# Mutating a helical minibinder against a bacterial DUF3126 protein

The target was a bacterial DUF3126 domain-containing protein, and the sequence used may be just one domain of it.

Target sequence: MAFEKAEIVKIQDYLQKKFGNPGITLRDRKVEDSMEVLINGEFIAVIYKDVDEGETSYDLNMSILDIDVDGE

Starting binder: SSRRLRRYLVIIMVARRRGVDNPEYVGRVIATARELMEELEDLPMTERDFAELEEVIEEALEAFGGNPEVVEVLRELLRRVREERRRRAQ

Predicted structure:
Amino acid sequence: MAFEKAEIVKIQDYLQKKFGNPGITLRDRKVEDSMEVLINGEFIAVIYKDVDEGETSYDLNMSILDIDVDGE
Amino acid sequence: SSRRLRRYLVIIMVARRRGVDNPEYVGRVIATARELMEELEDLPMTERDFAELEEVIEEALEAFGGNPEVVEVLRELLRRVREERRRRAQ
Repeated sequence: MAFEKAEIVKIQDYLQKKFGNPGITLRDRKVEDSMEVLINGEFIAVIYKDVDEGETSYDLNMSILDIDVDGE
Repeated sequence: SSRRLRRYLVIIMVARRRGVDNPEYVGRVIATARELMEELEDLPMTERDFAELEEVIEEALEAFGGNPEVVEVLRELLRRVREERRRRAQ
């Protein structure tokens, strides 16, 4: 399921408001049913578009590794 | 795509951006690839899932190209992914 342009803007605005961070942006992938999520240009997560029985939801997948939490 | 597949994909995508020369991220990619190989036959996957997985592996191969151990594991993963994709297409 590809993302519509207006849809991308809405999701980006939602995430920026929800997290209080205007640096959150979405970037295209070759695979149409997901997009990269960036904070100030840094890749942090993938957002997937799921359509089930005509209902659409978005699944934000951020893998936080113990390596990232315990140190740098 | 399944939650299990998404977990594997995003771990690989994060690791290649944060530490191709960092032993901890190198180790995580190797472990993740091996874990995925063990589960591959049991994962629910569509053709789009296979295409995404192959793309992620190919990008990781490019990023980790200077590390023979990672390259060996990722090549084997890609081979198995392609084989499983063909098997399910029959």

The site ran across the target's strands, where F43, V46 and Y48 offered hydrophobic surface among the acidic E36, E42, D50 and D59. It also took in a target loop carrying R29, K30 and D33, and a stretch leading from S63 and L65 into a helix bearing D66, I67, D68 and D70.

All structures and binding effects described here were inferred by computation, not observed in experiments. Each variant was compared with its parent, the best design up to that point. Below, residues belong to the binder unless marked as the target's.

## Variant 1

M13->E, R28->Y and E55->R together: a predicted impairment. In helix 1, M13 had rested against target R29, F43 and V46. Glutamate paired with target R29 but lost V46 and sat near the like charge of E36. On helix 2, tyrosine replaced R28's salt bridge to target D66 with hydrogen bonds, while on helix 3, R55 gave up the bridge to target K30. Any of these could have hurt, and the parent was kept.

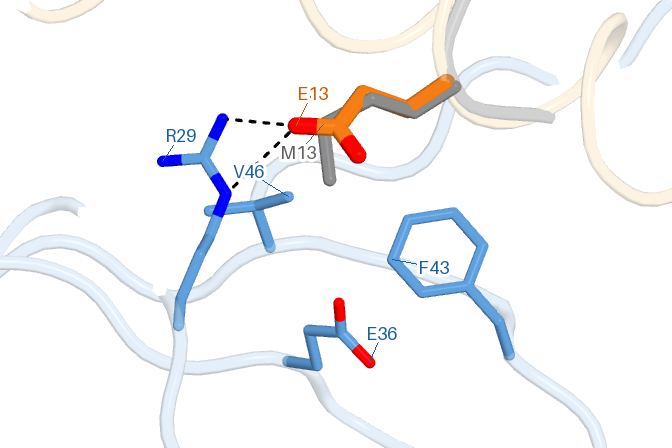
M13->E, with the old side chain in gray, the new one in orange, and target R29, E36, F43 and V46 in blue. Only one of the repeated predictions is pictured each time, with dashes for its possible hydrogen bonds; some don't hold up in repeat predictions, and the text doesn't count them.

## Variant 2

Predicted binding after V14->A was reduced. This helix 1 position still touched target F43, but V10, Y25 and R28 lost packing against target S63, D68 and I67, respectively. Alanine probably filled the interface less well, and new contacts elsewhere did not compensate. Valine stayed.

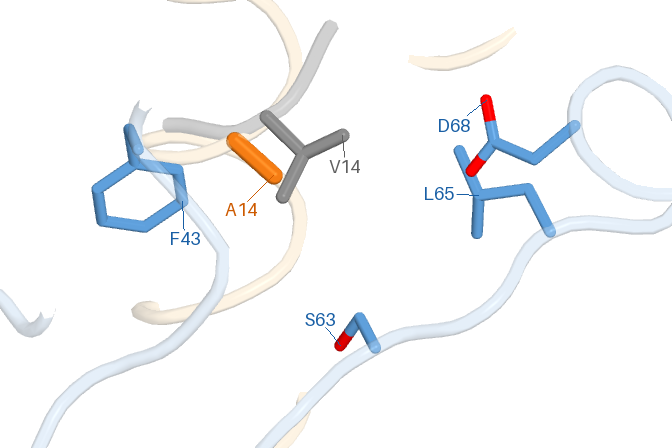
V14->A beside target F43, S63, L65 and D68.

## Variant 3

The expected effect of L9->P, E52->Q and E55->W was much weaker binding. The complex could not be modelled reliably, so only the old contacts offer clues. L9 had merely grazed target Y48, but proline may have disrupted helix 1. The helix 3 mutations also removed the charges that had paired with target R29 and K30. None was retained.

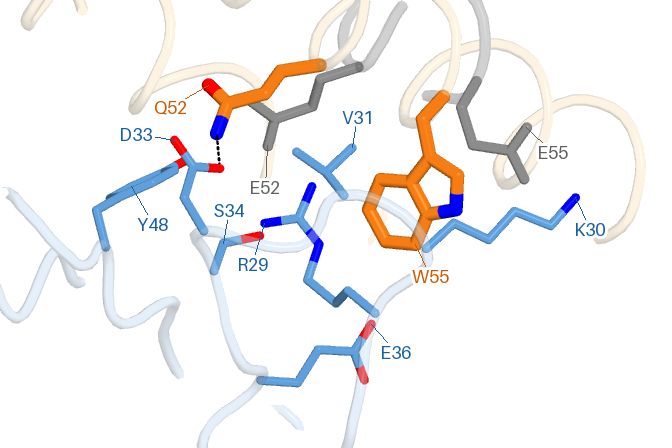
E52->Q and E55->W with target R29, K30, V31 and Y48.

## Variant 4

Against the parent, R7->N was predicted to be better. The helix 1 arginine had only brushed target S63, whereas asparagine hydrogen-bonded to it, including through the backbone. A short amide seems well matched to that small polar neighbor. Salt bridges also appeared from R18 to target E42 and from R48 to target D33. This variant became the parent.

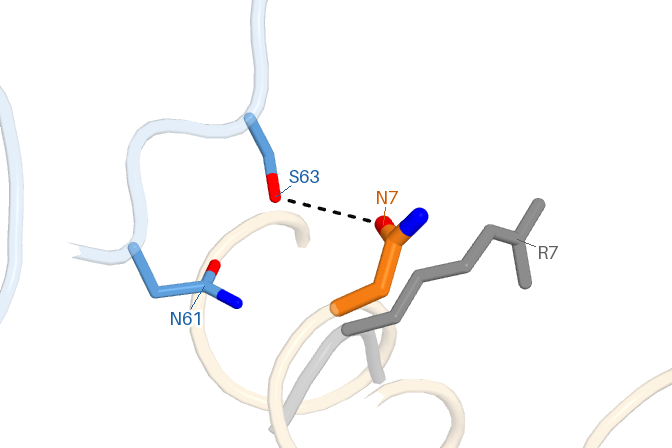
R7->N near target N61 and S63.

## Variant 5

R3->H, R28->D and R48->L: a probable impairment, as modelled. Position 3 in helix 1 was marginal before and after. R28 had bridged to target D66 and leaned on I67, but aspartate hardly reached the surface. On helix 3, leucine lost R48's bridge to target D33. Losing these charge pairs plausibly explains the result, and the set was dropped.

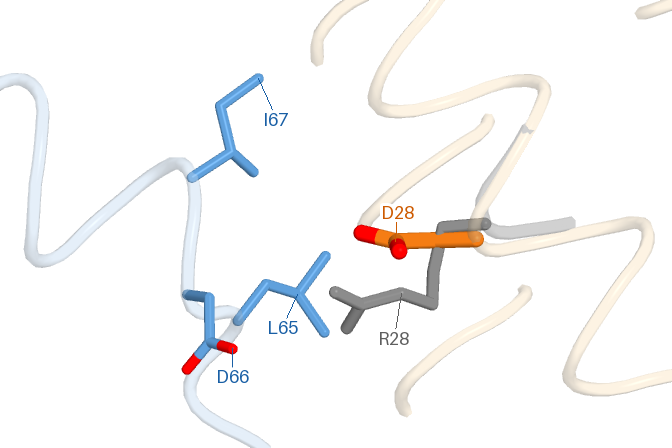
R28->D beside target L65, D66 and I67.

## Variant 6

Binding after R28->L alone was computed to be reduced. Leucine found target L65 but surrendered the D66 salt bridge and the I67 packing, and several helix 1 contacts slipped too. Hydrophobic contact apparently could not replace a long, positive side chain beside the target's acidic helix. Arginine remained.

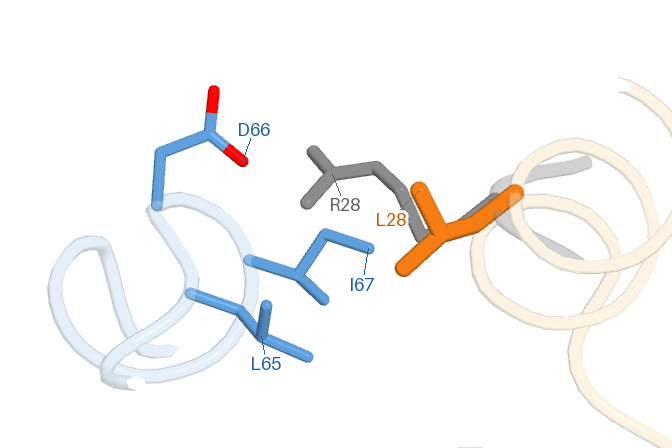
R28->L with target L65, D66 and I67.

## Variant 7

The predicted effect of R6->I, N7->Y and M13->S, all in helix 1, was far weaker binding. No dependable bound structure emerged. In the parent, R6 had bridged to target D50 and D59, N7 had hydrogen-bonded to target S63, and M13 had covered target F43 and V46. The mutations probably undermined charge pairing, polar fit and packing at once, and were discarded.

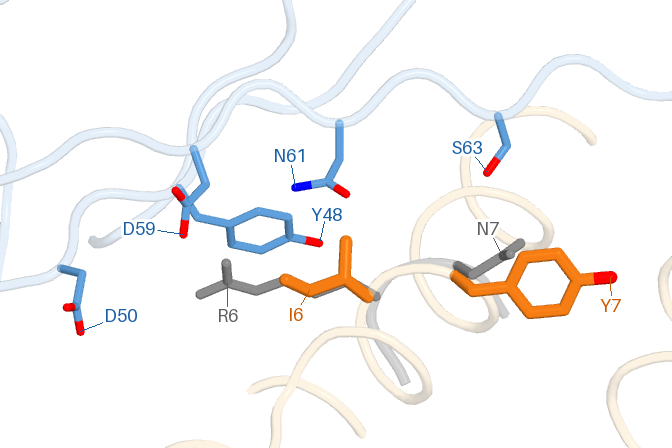
R6->I and N7->Y with target Y48, D50, D59 and S63.

## Variant 8

Compared with the parent, R18->L came out far worse in the prediction. From helix 1, R18 had formed salt bridges with target E42 and D68 and a hydrogen bond to the target's F43 backbone. Leucine can do neither, and made only glancing contact. The hydrogen bonds from N7 to target S63 and E52 to target Y48 also went, suggesting that R18 helped seat the whole binder. It was kept.

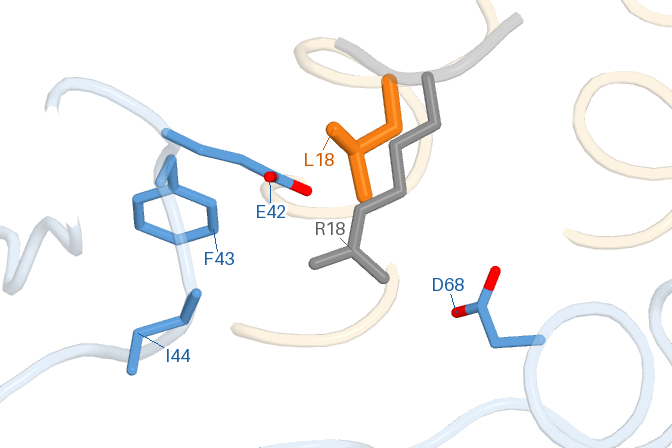
R18->L near target E42, F43 and D68.

## Variant 9

V10->L was a predicted impairment. The helix 1 valine had sat against target V46, N61 and S63, and leucine kept these while adding target F43 and M62. The contacts alone do not explain the loss, though the larger side chain may have been crowded. The parent stood.

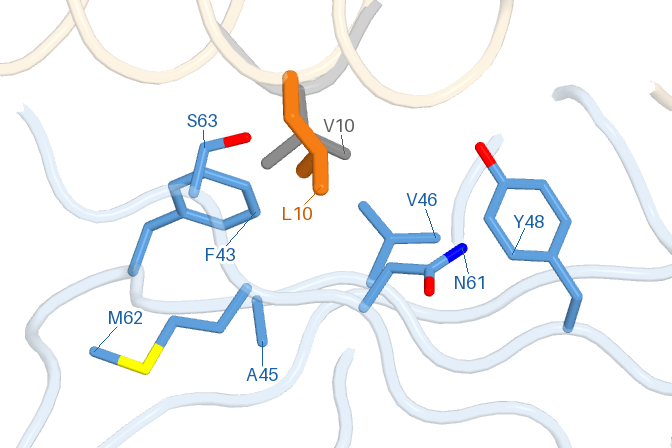
V10->L among target F43, V46, N61, M62 and S63.

## Variant 10

Modelled binding after R18->M, R48->A and E52->K was sharply reduced, and the binder could not be placed with confidence. The first two mutations removed the charges that had engaged target E42, D68 and D33. The third put a positive charge where helix 3 had paired with target R29. Losing R18 may have sufficed, judging from variant 8. All were rejected.

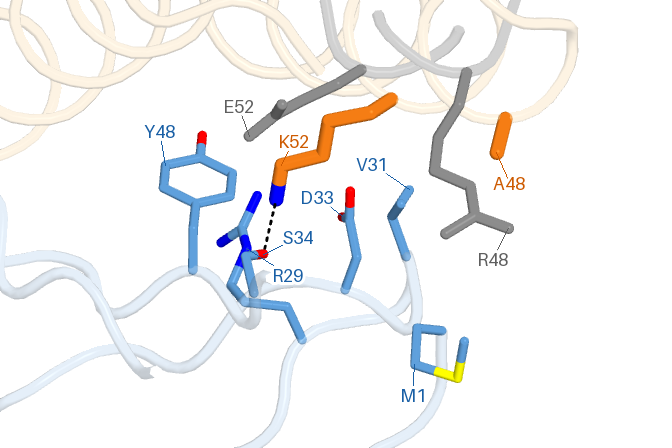
E52->K and R48->A with target R29, V31, D33 and Y48.

## Variant 11

The expected effect of L9->I, V14->L and E55->D was stronger binding. I9 remained peripheral. L14 held target F43 and also reached S63, while the shorter D55 preserved the salt bridge to target K30 without the earlier packing. R6, M13 and R28 picked up packing, and R18 lost some. Better filling at position 14 would fit the alanine result, but that mutation was not tested alone. All three were carried forward.

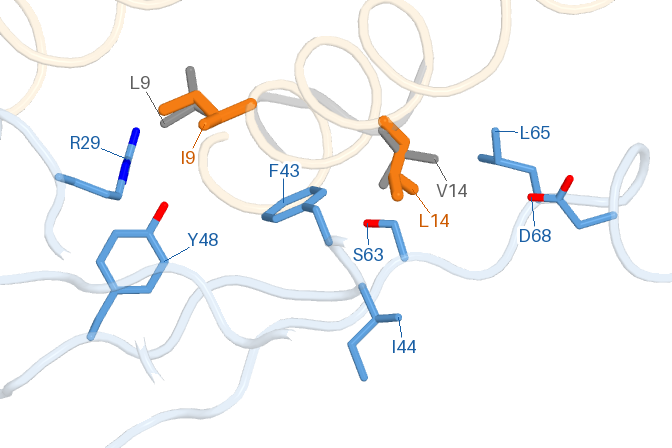
V14->L and L9->I with target R29, F43, Y48 and S63.

## Variant 12

Relative to the new parent, N7->Y, R18->H and D55->Q were predicted to be far worse. Tyrosine lost the hydrogen bond to target S63 and found no stable partner. Histidine retained the bond to the target's F43 backbone but not the E42 and D68 salt bridges, and glutamine only skimmed target K30. These polar losses probably added up. The parent was unchanged.

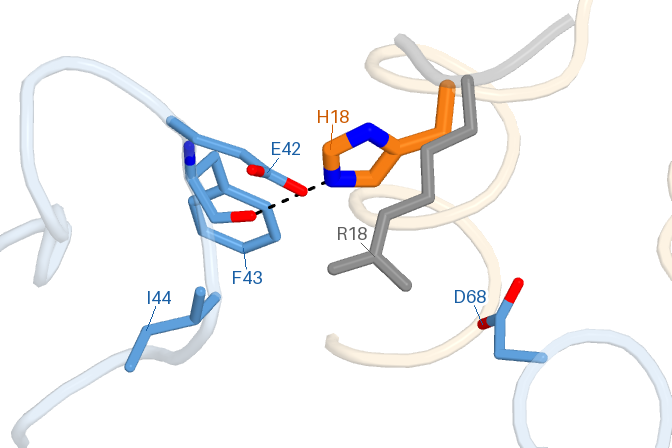
R18->H beside target E42, F43 and D68.

## Variant 13

R16->S, E24->R and E72->R: a probable improvement, as computed. Positions 16 (helix 1) and 72 (helix 4) had no lasting target contact before or after. On helix 2, E24 had simply rested on target I67. Arginine kept that contact and added salt bridges to target D66 and D70. Matching this acidic patch is the most direct explanation, although the other mutations may have contributed. This became the parent.

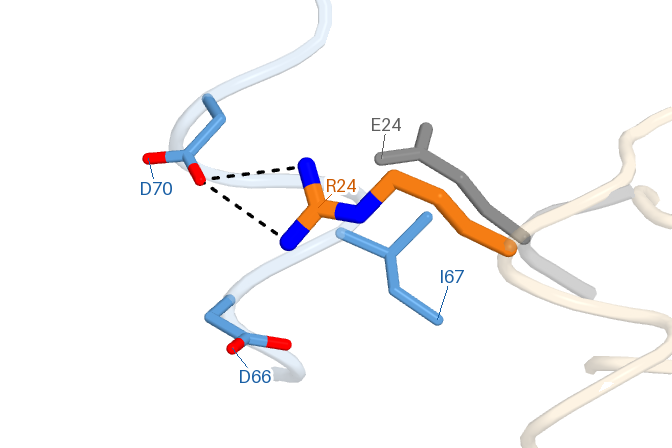
E24->R near target D66, I67 and D70.

## Variant 14

Predicted binding after I9->R was reduced. Isoleucine had lightly touched target R29 and Y48. Arginine settled against target Y48, while E52 lost both its packing and its hydrogen bond there. The new side chain may have displaced a more useful interaction, so its extra contact brought no net gain. Isoleucine stayed.

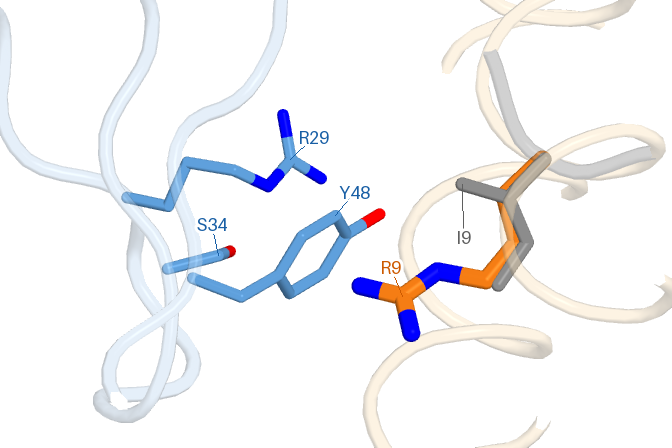
I9->R with target R29, S34 and Y48.

## Variant 15

The modelled effect of I11->Y, R17->L and D55->L was much weaker binding. In helix 1, Y11 kept target L65 and added S63, while L17 kept target F43 but lost the E36 salt bridge. L55 lay against target K30 with no charge to pair, and R24's bridge to target D66 disappeared. Packing apparently made a poor substitute for these ion pairs, and the variant was dropped.

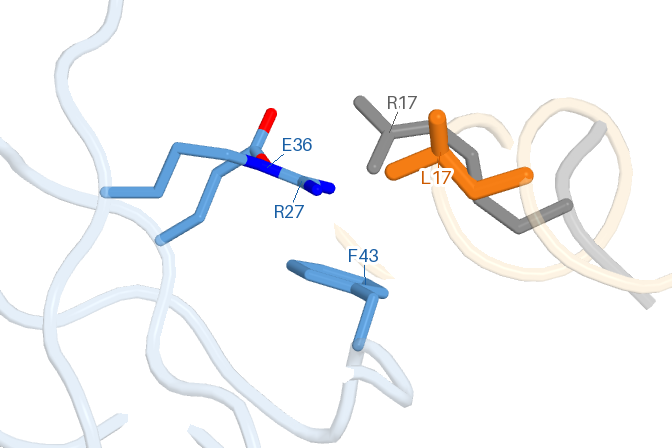
R17->L beside target R27, E36 and F43.

## Variant 16

Set against the parent, I11->Q, R24->H and R28->E were computed to be worse. Glutamine loosened the hydrophobic contact with target L65. H24 still touched target I67 and E28 moved onto target L65, but their salt bridges to the target's acidic helix were gone. That fits a preference for positive charge on helix 2, though Q11 may share the blame. None was kept.

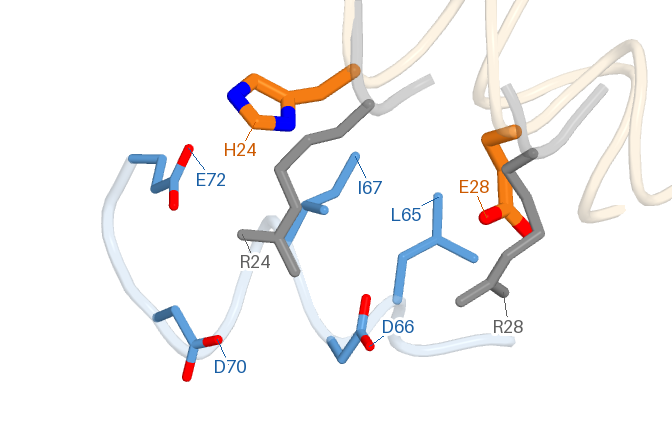
R24->H and R28->E with target L65, D66, I67 and D70.

## Variant 17

R6->F, L14->P and R28->E: a large predicted impairment, with no trustworthy model of the complex. Proline threatened helix 1 just where leucine had covered target F43, S63 and L65. F6 could not form salt bridges with target D50 and D59, and E28 reversed the charge facing target D66. Their separate effects are unknown, and the parent stood.

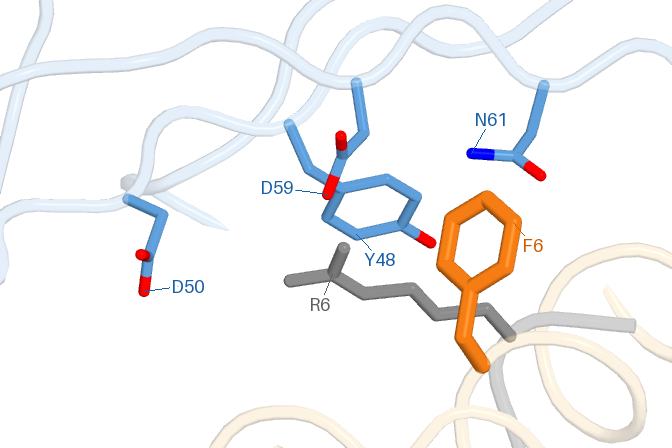
R6->F with target Y48, D50, D59 and N61.

## Variant 18

Binding after R6->Q, N22->D and R48->Y was predicted to be reduced. Q6 still lay on target Y48 but lost the D50 and D59 bridges. Loop residue 22 lost its faint contact with target I67, and position 48 no longer engaged target D33. R24's bridges also vanished, so lost charge pairing is again a plausible cause. These mutations were discarded.

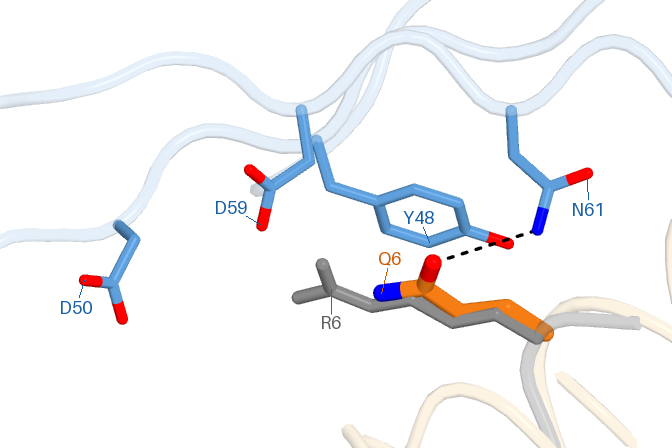
R6->Q near target Y48, D50, D59 and N61.

## The final design and what the target wants

The best design was variant 13, predicted to be far better than the start and with a confidently modelled interface. It carried R7->N, L9->I, V14->L, R16->S, E24->R, E55->D and E72->R.

Final binder: SSRRLRNYIVIIMLASRRGVDNPRYVGRVIATARELMEELEDLPMTERDFAELEDVIEEALEAFGGNPEVVRVLRELLRRVREERRRRAQ

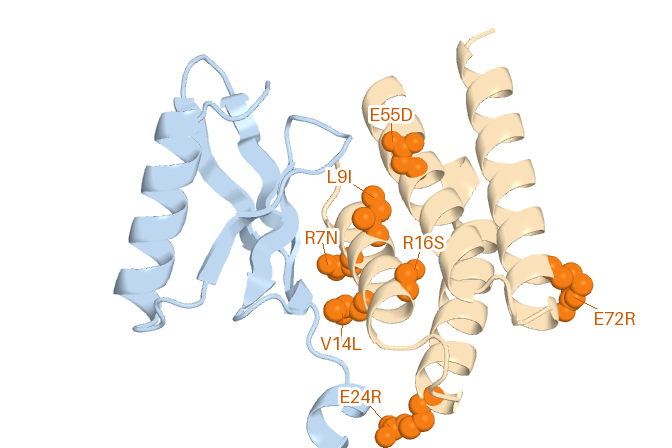
The final complex, with the target in pale blue, the binder in pale orange, and side chains that differ from the start as orange spheres.

The predictions favored a hydrophobic center on helix 1, with V10, I11, M13 and L14 covering target F43, V46 and L65. Size mattered: valine beat leucine at position 10, yet also beat alanine at 14. Nearby, a small hydrogen-bonding side chain at position 7 suited target S63.

Around that center, they favored complementary charges. The clearest cases, supported by single mutations, were R18 against target E42 and D68, and R28 against target D66. Combined mutations pointed to arginine at position 6 for target D50 and D59, at 17 for E36, at 24 for D66 and D70, and at 48 for D33. They likewise pointed to acidic residues at 52 and 55 for target R29 and K30. Y25 lay against target L65, I67 and D68 but was never varied.

The predictions disfavored trading these salt bridges for hydrophobic contact, reversing their charges, or placing arginine at position 9. Proline in helix 1 also looked risky, although it was only tried alongside other mutations.